Engineer: The target is a cupin type-2 domain-containing protein from bacteria: MTDSIYPDLIKNLPDADIPYKGVRGKILQGENHQVIFFDIDPIGEVPAHTHGEQWGIVIEGEMHLIIGGEKKILTKGDRYHIPKGVVHSAVFKTRFFAVDIFEDKDRYKPRKK

The starting antibody Fv, numbered sequentially along each chain, is: VH: QVQLQESGPGLVKPSETLSLTCTVSGFKITEGYWHWVRQAPGKGLEWLGVIWGKEGTKYNTPFTSRLTISVDTSKNQFSLKLSSVTAADTAVYYCARLGIFSFGHWGQGTLVTVSS VL: EIVLTQSPDFQSVTPKEKVTITCRASQSIYDDLHWYQQKPDQSPKLLIKHASTLESGIPSRFSGSGSGTDFTLTINSLEAEDAATYYCQQTEGVISTFGQGTKLEIK

Computed backbone of the complex, before any changes:
């Protein structure tokens, strides 16, 4: 496994308690939003689900995202917008890094120390 | 374990509507991609359509005028209605969870015969 | 619309032979191609997912390869129980398409 691409500024943020195998994240907690810095193994998968609005940008790697019934292949620099209530799922073809902002301010809880 | 089970009449008269229900256990129906696939006697698998969420659907092109797939979230079921059936619609009908995460969850299949 | 074409339609095989079945997609589907085995009066059984990943519980004599448009299922050292019909399936997006099938029978 290669090391994370994130600097200490991000590595030192609280870990998110994420229930998906191979999916890790760091939390930057806002008052009304939550930002997650994702680090995802190539075996990581996010099943079909819904939640509040989400926006993200790929830092590194390749994600195959199904959103609203349409497949998108997303790589470094690509952005994606998931409107509230839209069913989406994802498979990660490589080690994958992305930054996402969630309308749900408590999308993930911090993992205990 | 995701389990799927088809139910409905095994005999349908020509020109009527074929109606089947798939009961899903072990997974929330609102969080998957739920498919109907059929297989006429001695023939290959034919994909009919898919539903996701409450009402997102896509249908195989030959069926767009006759096929409706719907979901009942309170019963964790999804359903097929195929109107104006003929003998050509005689087949084993499968419900299945297919897609990115699941490829091996199929119902047992139910034979529907279209006959007078 | 994506069309999957399998070859051959039918093959009569001897136990212990190596068997190769191909599936060609009408456009690139990356590695989103899956292989199923179906025996008479049974639901399809998943063998290979994402072109080359062997499903848990499937014997190692089965393997898959390919990406883009050309995919292969290989059975190394065929066994009598492998007599069945084999289908490829694509899942590029939410739409699913099946190949026409390849029937293997034992000589």
């Amino acid at each position: 496994m290669t090391d994370s691409i994130y600097p200490d500024l991000i590595k030192n943020l609280p870990d998110a308690d994420i229930p998906y195998k191979g999916v890790r994240g760091k939390i930057l907690q806002g008052e009304n939003h939550q930002v997650i810095f994702f680090d995802i193994d190539p075996i990581g998968e996010v099943p079909a689900h819904t939640h509040g609005e989400q926006w993200g940008i790929v830092i590194e790697g390749e994600m195959h995202l199904i959103i609203g019934g349409e497949k998108k292949i997303l790589t470094k620099g690509d952005r994606y917008h998931i409107p509230k209530g839209v069913v989406h799922s994802a498979v990660f073809k490589t080690r994958f890094f992305a930054v996402d902002i969630f309308e749900d301010k408590d999308r993930y809880k911090p993992r205990k120390k | 374990q995701v389990q799927l089970q088809e139910s409905g009449p095994g005999l349908v008269k020509p020109s009527e509507t074929l109606s089947l229900t798939c009961t899903v256990s072990g997974f929330k129906i609102t969080e998957g991609y739920w498919h109907w696939v059929r297989q006429a006697p001695g023939k290959g698998l034919e994909w009919l359509g898919v539903i996701w969420g409450k009402e997102g659907t896509k249908y195989n092109t030959p069926f767009t005028s006759r096929l409706t797939i719907s979901v009942d979230t309170s019963k964790n079921q999804f359903s097929l209605k195929l109107s104006s059936v003929t003998a050509a619609d005689t087949a084993v009908y499968y419900c299945a969870r297919l897609g990115i995460f699941s490829f091996g969850h199929w119902g047992q299949g139910t034979l529907v015969t279209v006959s007078s | 619309e994506i069309v999957l074409t399998q070859s051959p339609d039918f093959q009569s095989v001897t136990p212990k032979e190596k068997v190769t079945i191909t599936c060609r997609a009408s456009q690139s589907i990356y590695d989103d191609l899956h292989w199923y085995q179906q025996k008479p009066d049974q639901s399809p059984k998943l063998l290979i997912k994402h072109a080359s990943t062997l499903e848990s519980g499937i014997p190692s004599r089965f393997s898959g390869s390919g990406s883009g448009t050309d995919f292969t299922l290989t059975i190394n050292s065929l066994e009598a129980e492998d007599a069945a019909t084999y289908y490829c399936q694509q899942t590029e997006g939410v739409i699913s398409t099946f190949g026409q099938g390849t029937k293997l029978e034992i000589k």

Analyst: All structures and binding effects here are predicted rather than measured.

Engineer: The first design makes VH W52L, where the tryptophan rests against target Gly68, Gly69 and Val87. Is that harmful or helpful to the complex?

Analyst: Neither; it is predicted to be roughly neutral, so the start remains our reference. Leucine only grazes those residues, and nearby contacts shift: VH Tyr33 moves its hydrogen bond from target Ser89 to the Val87 backbone. A fairly large hydrophobic residue may be enough here.

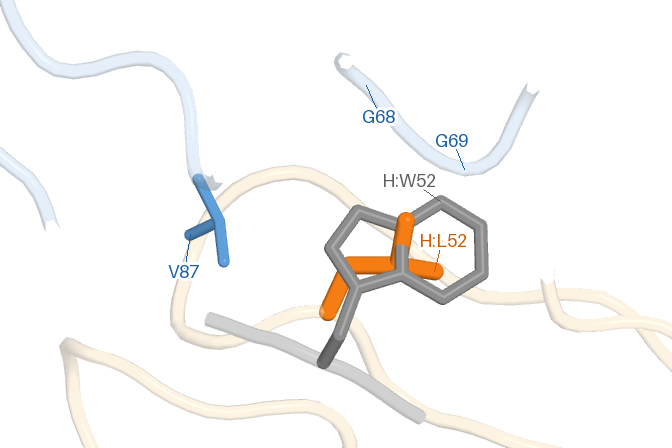
VH W52L beside target Gly68, Gly69 and Val87, with the old side chain gray, the new one orange and target residues blue. Throughout, dashed lines are the polar contacts of just the one model drawn; the text counts only contacts that most of the models share.

Engineer: VH Ile100, in CDR-H3, contacts target Ile66 and Val91. In what direction, if any, would I100T move binding?

Analyst: Upward, by prediction, and this design becomes the reference. Threonine keeps target Val91 and trades Ile66 for Glu45, while VL Glu92 loses its salt bridge to target Lys71. A smaller, partly polar residue probably suits a spot between a hydrophobic side chain and an acid.

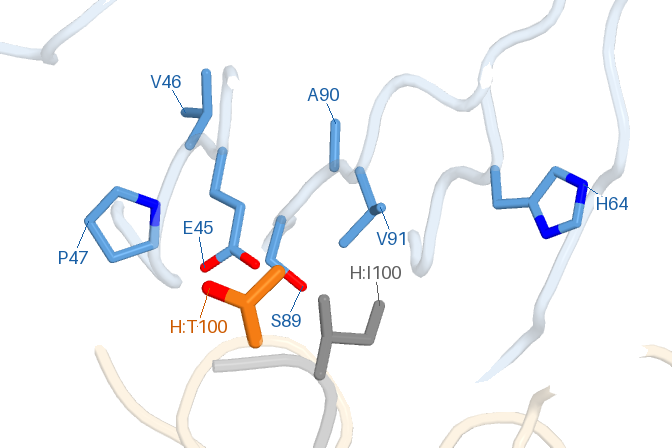
VH I100T with target residues including Glu45, Ser89 and Val91.

Engineer: VH Gly32, in CDR-H1, only brushes target Ala48 and Val87. Might G32S be expected to bind more poorly?

Analyst: No; it is expected to bind better, and the mutation is carried forward. Serine makes just as little contact, but VH Tyr33 now reaches target Gly68 and VL Tyr30 meets target His64. Replacing a flexible glycine may steady the loop and help indirectly.

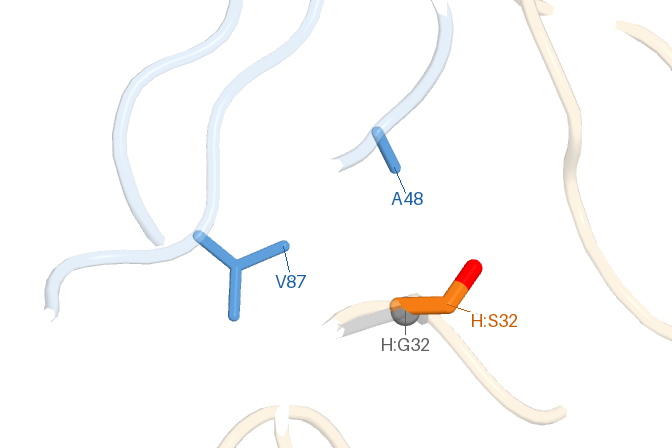
VH G32S near target Ala48 and Val87.

Engineer: VH Tyr33 lies against target Ala48, Ile66, Gly68 and Val87, hydrogen bonding to the backbone of the last two. What is your verdict on Y33V?

Analyst: Unfavourable; predicted binding falls sharply. Valine hardly reaches target Ala48 and Val87, and the hydrogen bonds are gone. It seems too short to fill the space the ring occupies.

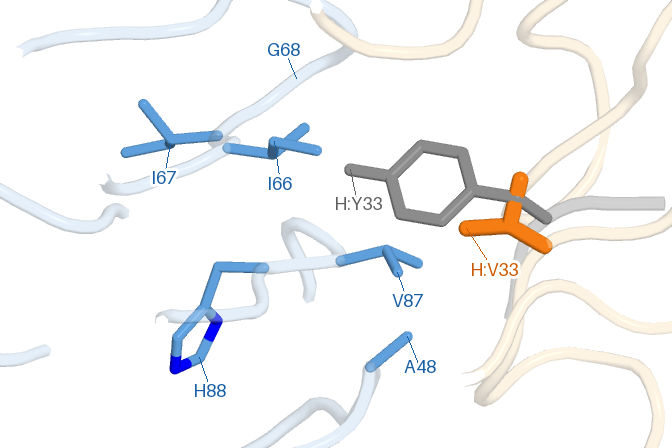
VH Y33V with target residues including Ala48, Ile66, Gly68 and Val87.

Engineer: VH Trp52, in CDR-H2, still covers target Gly68, Gly69 and Val87. Would you rate W52T positive, negative or null for affinity?

Analyst: Strongly negative, according to the prediction. Threonine has no lasting contact with the target, and new backbone hydrogen bonds from VH Tyr33 and Gly99 do not make up for it. Since leucine is tolerated, this glycine-bearing target loop probably needs more hydrophobic bulk beside it than threonine offers.

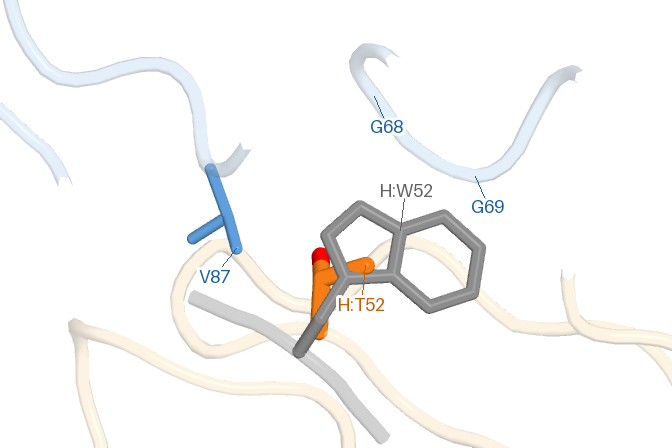
VH W52T beside target Gly68, Gly69 and Val87.

Engineer: The next design pairs VH S32V with VH T100F. The serine skims target Ala48 and Val87, and the threonine contacts target Glu45 and Val91. Harmful or helpful?

Analyst: Predicted to be very harmful. The antibody cannot be placed reliably on the target, so there are no contacts to interpret. Crowding by the larger side chains is plausible, but neither mutation can be singled out.

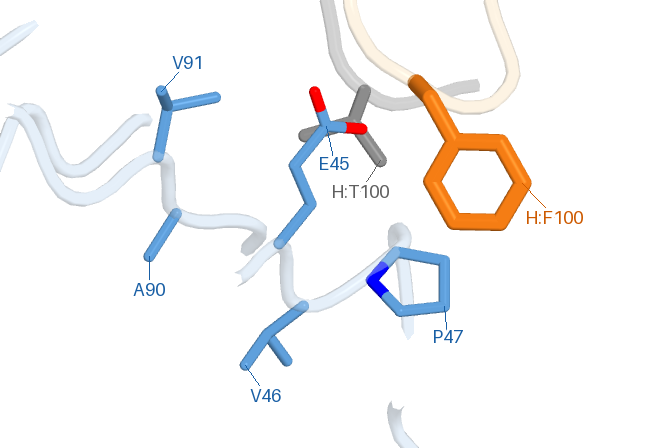
VH T100F with target Glu45, Val46, Pro47, Ala90 and Val91.

Engineer: VL Asp31, in CDR-L1, forms a salt bridge with target Lys93. Which way, if at all, would D31Y move binding?

Analyst: Downward, in the model. Tyrosine leans on target Lys93 without the salt bridge, and VL Lys49 picks up contact with target Glu45. A bulky ring is probably a poorer partner for the target's lysine than a compact polar group.

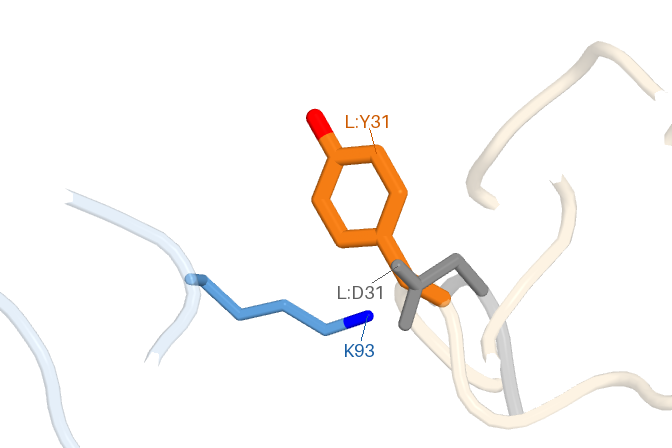
VL D31Y beside target Lys93.

Engineer: VH Glu31 sits against target Thr50 in the reference. Might E31M bind more poorly?

Analyst: Yes, much poorer binding is expected. Methionine makes only glancing contact with target Ala48, His49, Thr50 and Val87. This fairly polar stretch of loop may favour a polar neighbour over a flexible hydrophobic one.

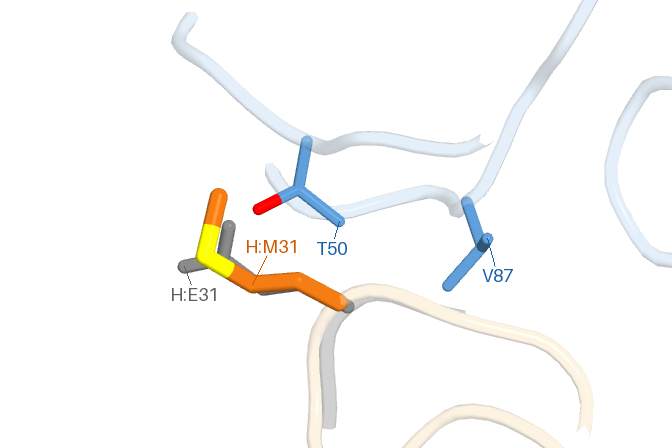
VH E31M near target Thr50 and Val87.

Engineer: VL Gly93, in CDR-L3, scarcely reaches target Ile66 and Lys71. What verdict would you give G93A?

Analyst: Neutral; computed binding is flat, and the reference keeps glycine. Alanine settles against target Lys71, so there appears to be room for a methyl group but little reward for it.

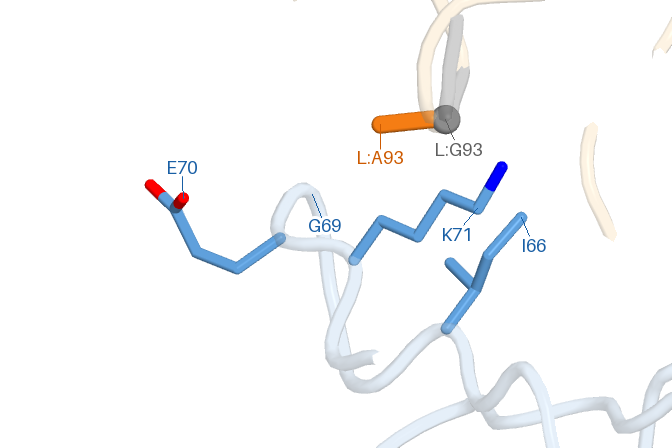
VL G93A with target Ile66, Gly69, Glu70 and Lys71.

Engineer: VH Thr30 has only marginal contact with target Thr50 and Val87. Is T30N positive, negative or null for affinity?

Analyst: The expected effect is null, so threonine stays. Asparagine is equally peripheral, which probably explains why exchanging these small polar residues matters little.

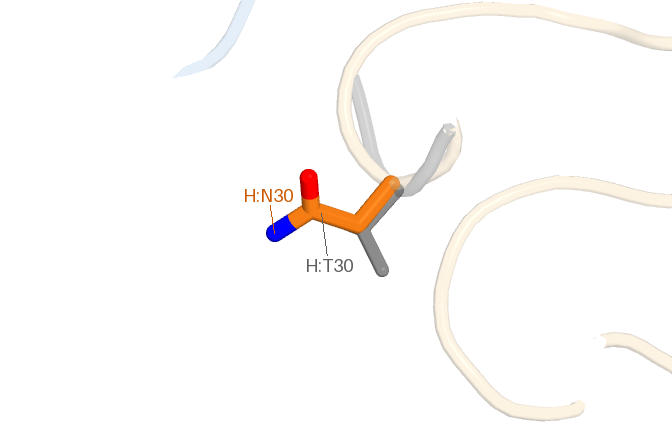
VH T30N, with no target residue close enough to be drawn.

Engineer: VH Y33P replaces the ring that spans target Ala48, Ile66, Gly68 and Val87. Does it harm or help the complex?

Analyst: It harms it severely in the prediction, which offers no trustworthy bound arrangement. Proline removes the aromatic surface and constrains the backbone, so it may also distort CDR-H1.

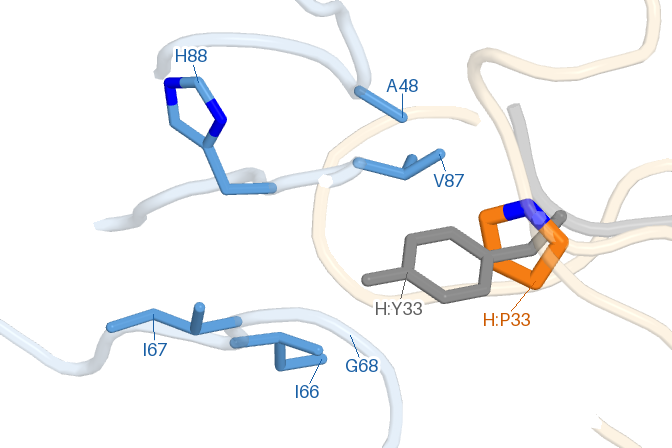
VH Y33P laid onto the reference pose, with target residues including Ala48, Ile66, Gly68 and Val87.

Engineer: VH Lys58, in CDR-H2, makes a salt bridge with target Glu70 and a hydrogen bond to the Gly69 backbone. Where would K58T take binding?

Analyst: Far downward, as modelled. Threonine holds no steady contact with the target. VL Glu92 regains its salt bridge to target Lys71 and CDR-H3 contacts shift, without making up the loss. Lysine's reach and positive charge both seem suited to this site.

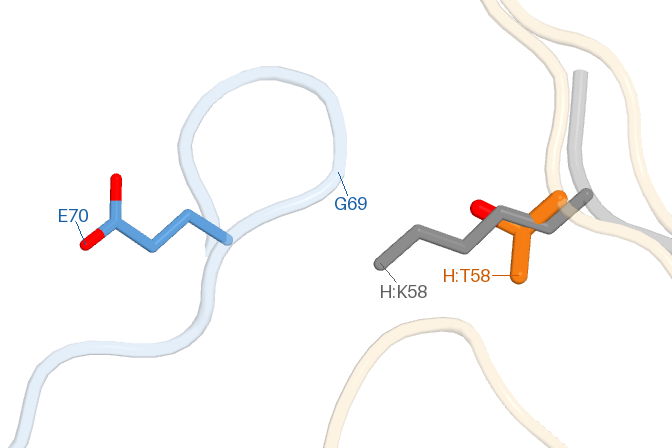
VH K58T beside target Gly69 and Glu70.

Engineer: Now take VH L98Q with VL D31N. The leucine, in CDR-H3, has no persistent target contact, and the aspartate pairs with target Lys93. Might this design bind more poorly?

Analyst: No; better binding is predicted, and both mutations enter the reference. VL Asn31 lies against target Lys93 and hydrogen bonds to it, while VH Gln98 just brushes target Ala48, Ile66 and Ser89. Next door, VH Gly99 gains a backbone-to-backbone hydrogen bond with target Ala48, and VH Thr100 hydrogen bonds to target Glu45 and, through its backbone, Ser89. CDR-H3 may be better seated, but the credit cannot be divided between the mutations.

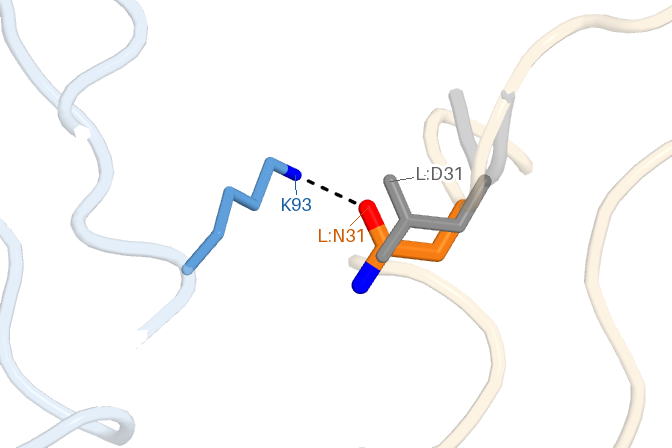
VL D31N beside target Lys93.

Engineer: VH Tyr33 still contacts target Ala48, Ile66, Gly68 and Val87, with its hydrogen bonds to the target backbone. What is the verdict on Y33F?

Analyst: Neutral; predicted binding holds level, and tyrosine stays. Phenylalanine keeps the same packing without the hydrogen bonds. Set beside valine and proline, this suggests that the ring matters much more than the hydroxyl.

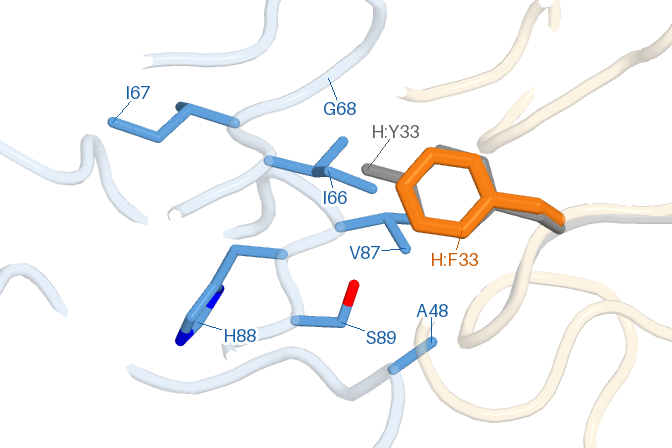
VH Y33F with target residues including Ala48, Ile66, Gly68 and Val87.

Engineer: VH Glu31 touches target Thr50 and shares a backbone-to-backbone hydrogen bond with target His49. How do you rate E31T for affinity?

Analyst: Most likely null, going by the prediction, so the reference is unchanged. Threonine preserves both interactions. The negative charge therefore looks dispensable, and methionine's drawback may be its failure to stay seated against this loop.

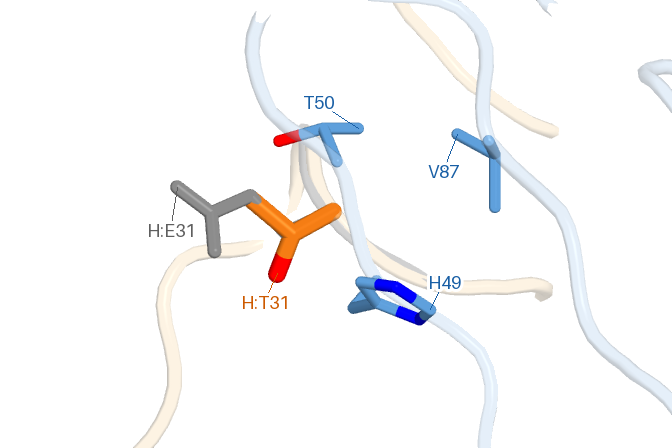
VH E31T near target His49, Thr50 and Val87.

Engineer: Consider VH F101K with VL T91V. The phenylalanine nestles against target His64, Ile66, Lys71 and Val91, while the threonine has no stable target contact. Harmful or helpful?

Analyst: Harmful, by a wide predicted margin, and no dependable pose emerges. Placing a positive charge on a largely hydrophobic patch beside target Lys71 is a plausible cause, though the VL mutation could contribute.

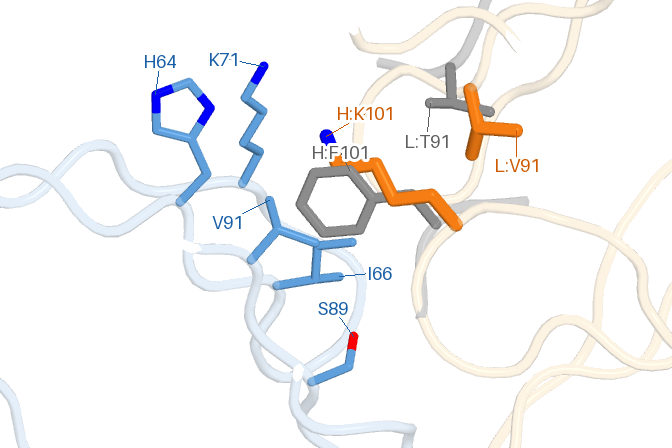
VH F101K and VL T91V with target His64, Ile66, Lys71, Ser89 and Val91.

Engineer: And VH T100W with VH F101E? The threonine contacts target Glu45, Ala90 and Val91 and hydrogen bonds to Glu45 and Ser89, and the phenylalanine covers the patch just described. In what direction would binding move?

Analyst: Steeply downward, the prediction says. VH Trp100 spreads over target His64, Ile66, Ser89, Ala90 and Val91 but lacks threonine's hydrogen bonds. VH Glu101 touches target Ile66 and forms a salt bridge with Lys71, while VL Asn31 loses its packing against target Lys93. The new contacts apparently cannot replace a small polar residue followed by an aromatic one, though neither mutation is tested alone.

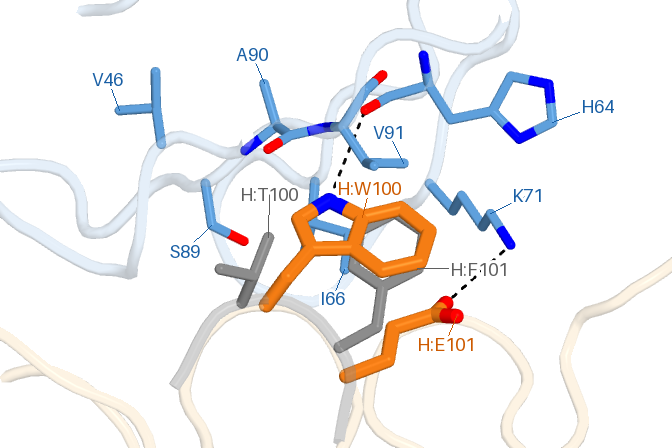
VH T100W and F101E with target residues including His64, Ile66, Lys71 and Val91.

Engineer: Which design comes out best overall?

Analyst: The one carrying VH G32S, L98Q and I100T with VL D31N, which is predicted to bind far better than the start and has a confidently modelled interface: VH: QVQLQESGPGLVKPSETLSLTCTVSGFKITESYWHWVRQAPGKGLEWLGVIWGKEGTKYNTPFTSRLTISVDTSKNQFSLKLSSVTAADTAVYYCARQGTFSFGHWGQGTLVTVSS VL: EIVLTQSPDFQSVTPKEKVTITCRASQSIYNDLHWYQQKPDQSPKLLIKHASTLESGIPSRFSGSGSGTDFTLTINSLEAEDAATYYCQQTEGVISTFGQGTKLEIK

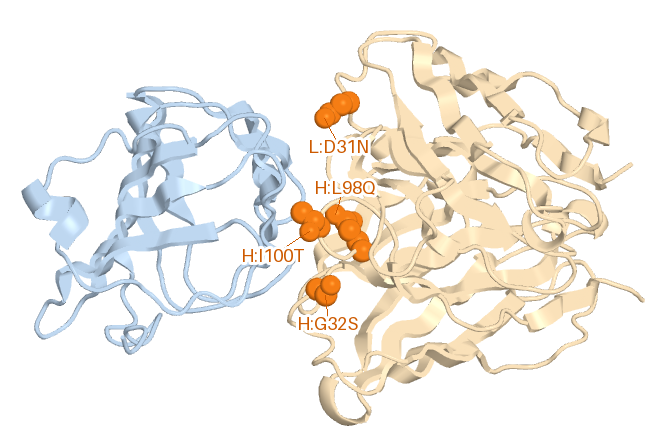
The whole final complex, with the target pale blue, the binder pale orange and side chains that differ from the start as orange spheres.

Engineer: What does this target want from a binder?

Analyst: The predictions favour an aromatic ring at VH 33 against target Ala48, Ile66, Gly68 and Val87, a large hydrophobic residue at VH 52 by target Gly68 and Gly69, and lysine at VH 58 to reach target Glu70. Serine is preferred to glycine at VH 32, and either glutamate or threonine serves at VH 31.

In CDR-H3, they favour threonine at VH 100 between target Glu45 and Val91. Paired mutations give less direct support to phenylalanine at VH 101, over the target's strands, and to VH Gln98 together with VL Asn31. Target Lys93 appears to suit a compact polar partner, and VL Asp32, though never varied, forms salt bridges with both it and target Lys71.

They argue against losing the ring at VH 33, shrinking VH 52 or 58 to threonine, and placing methionine at VH 31 or tyrosine at VL 31. More tentatively, they also disfavour bulky aromatics at VH 100 and charged residues at VH 101.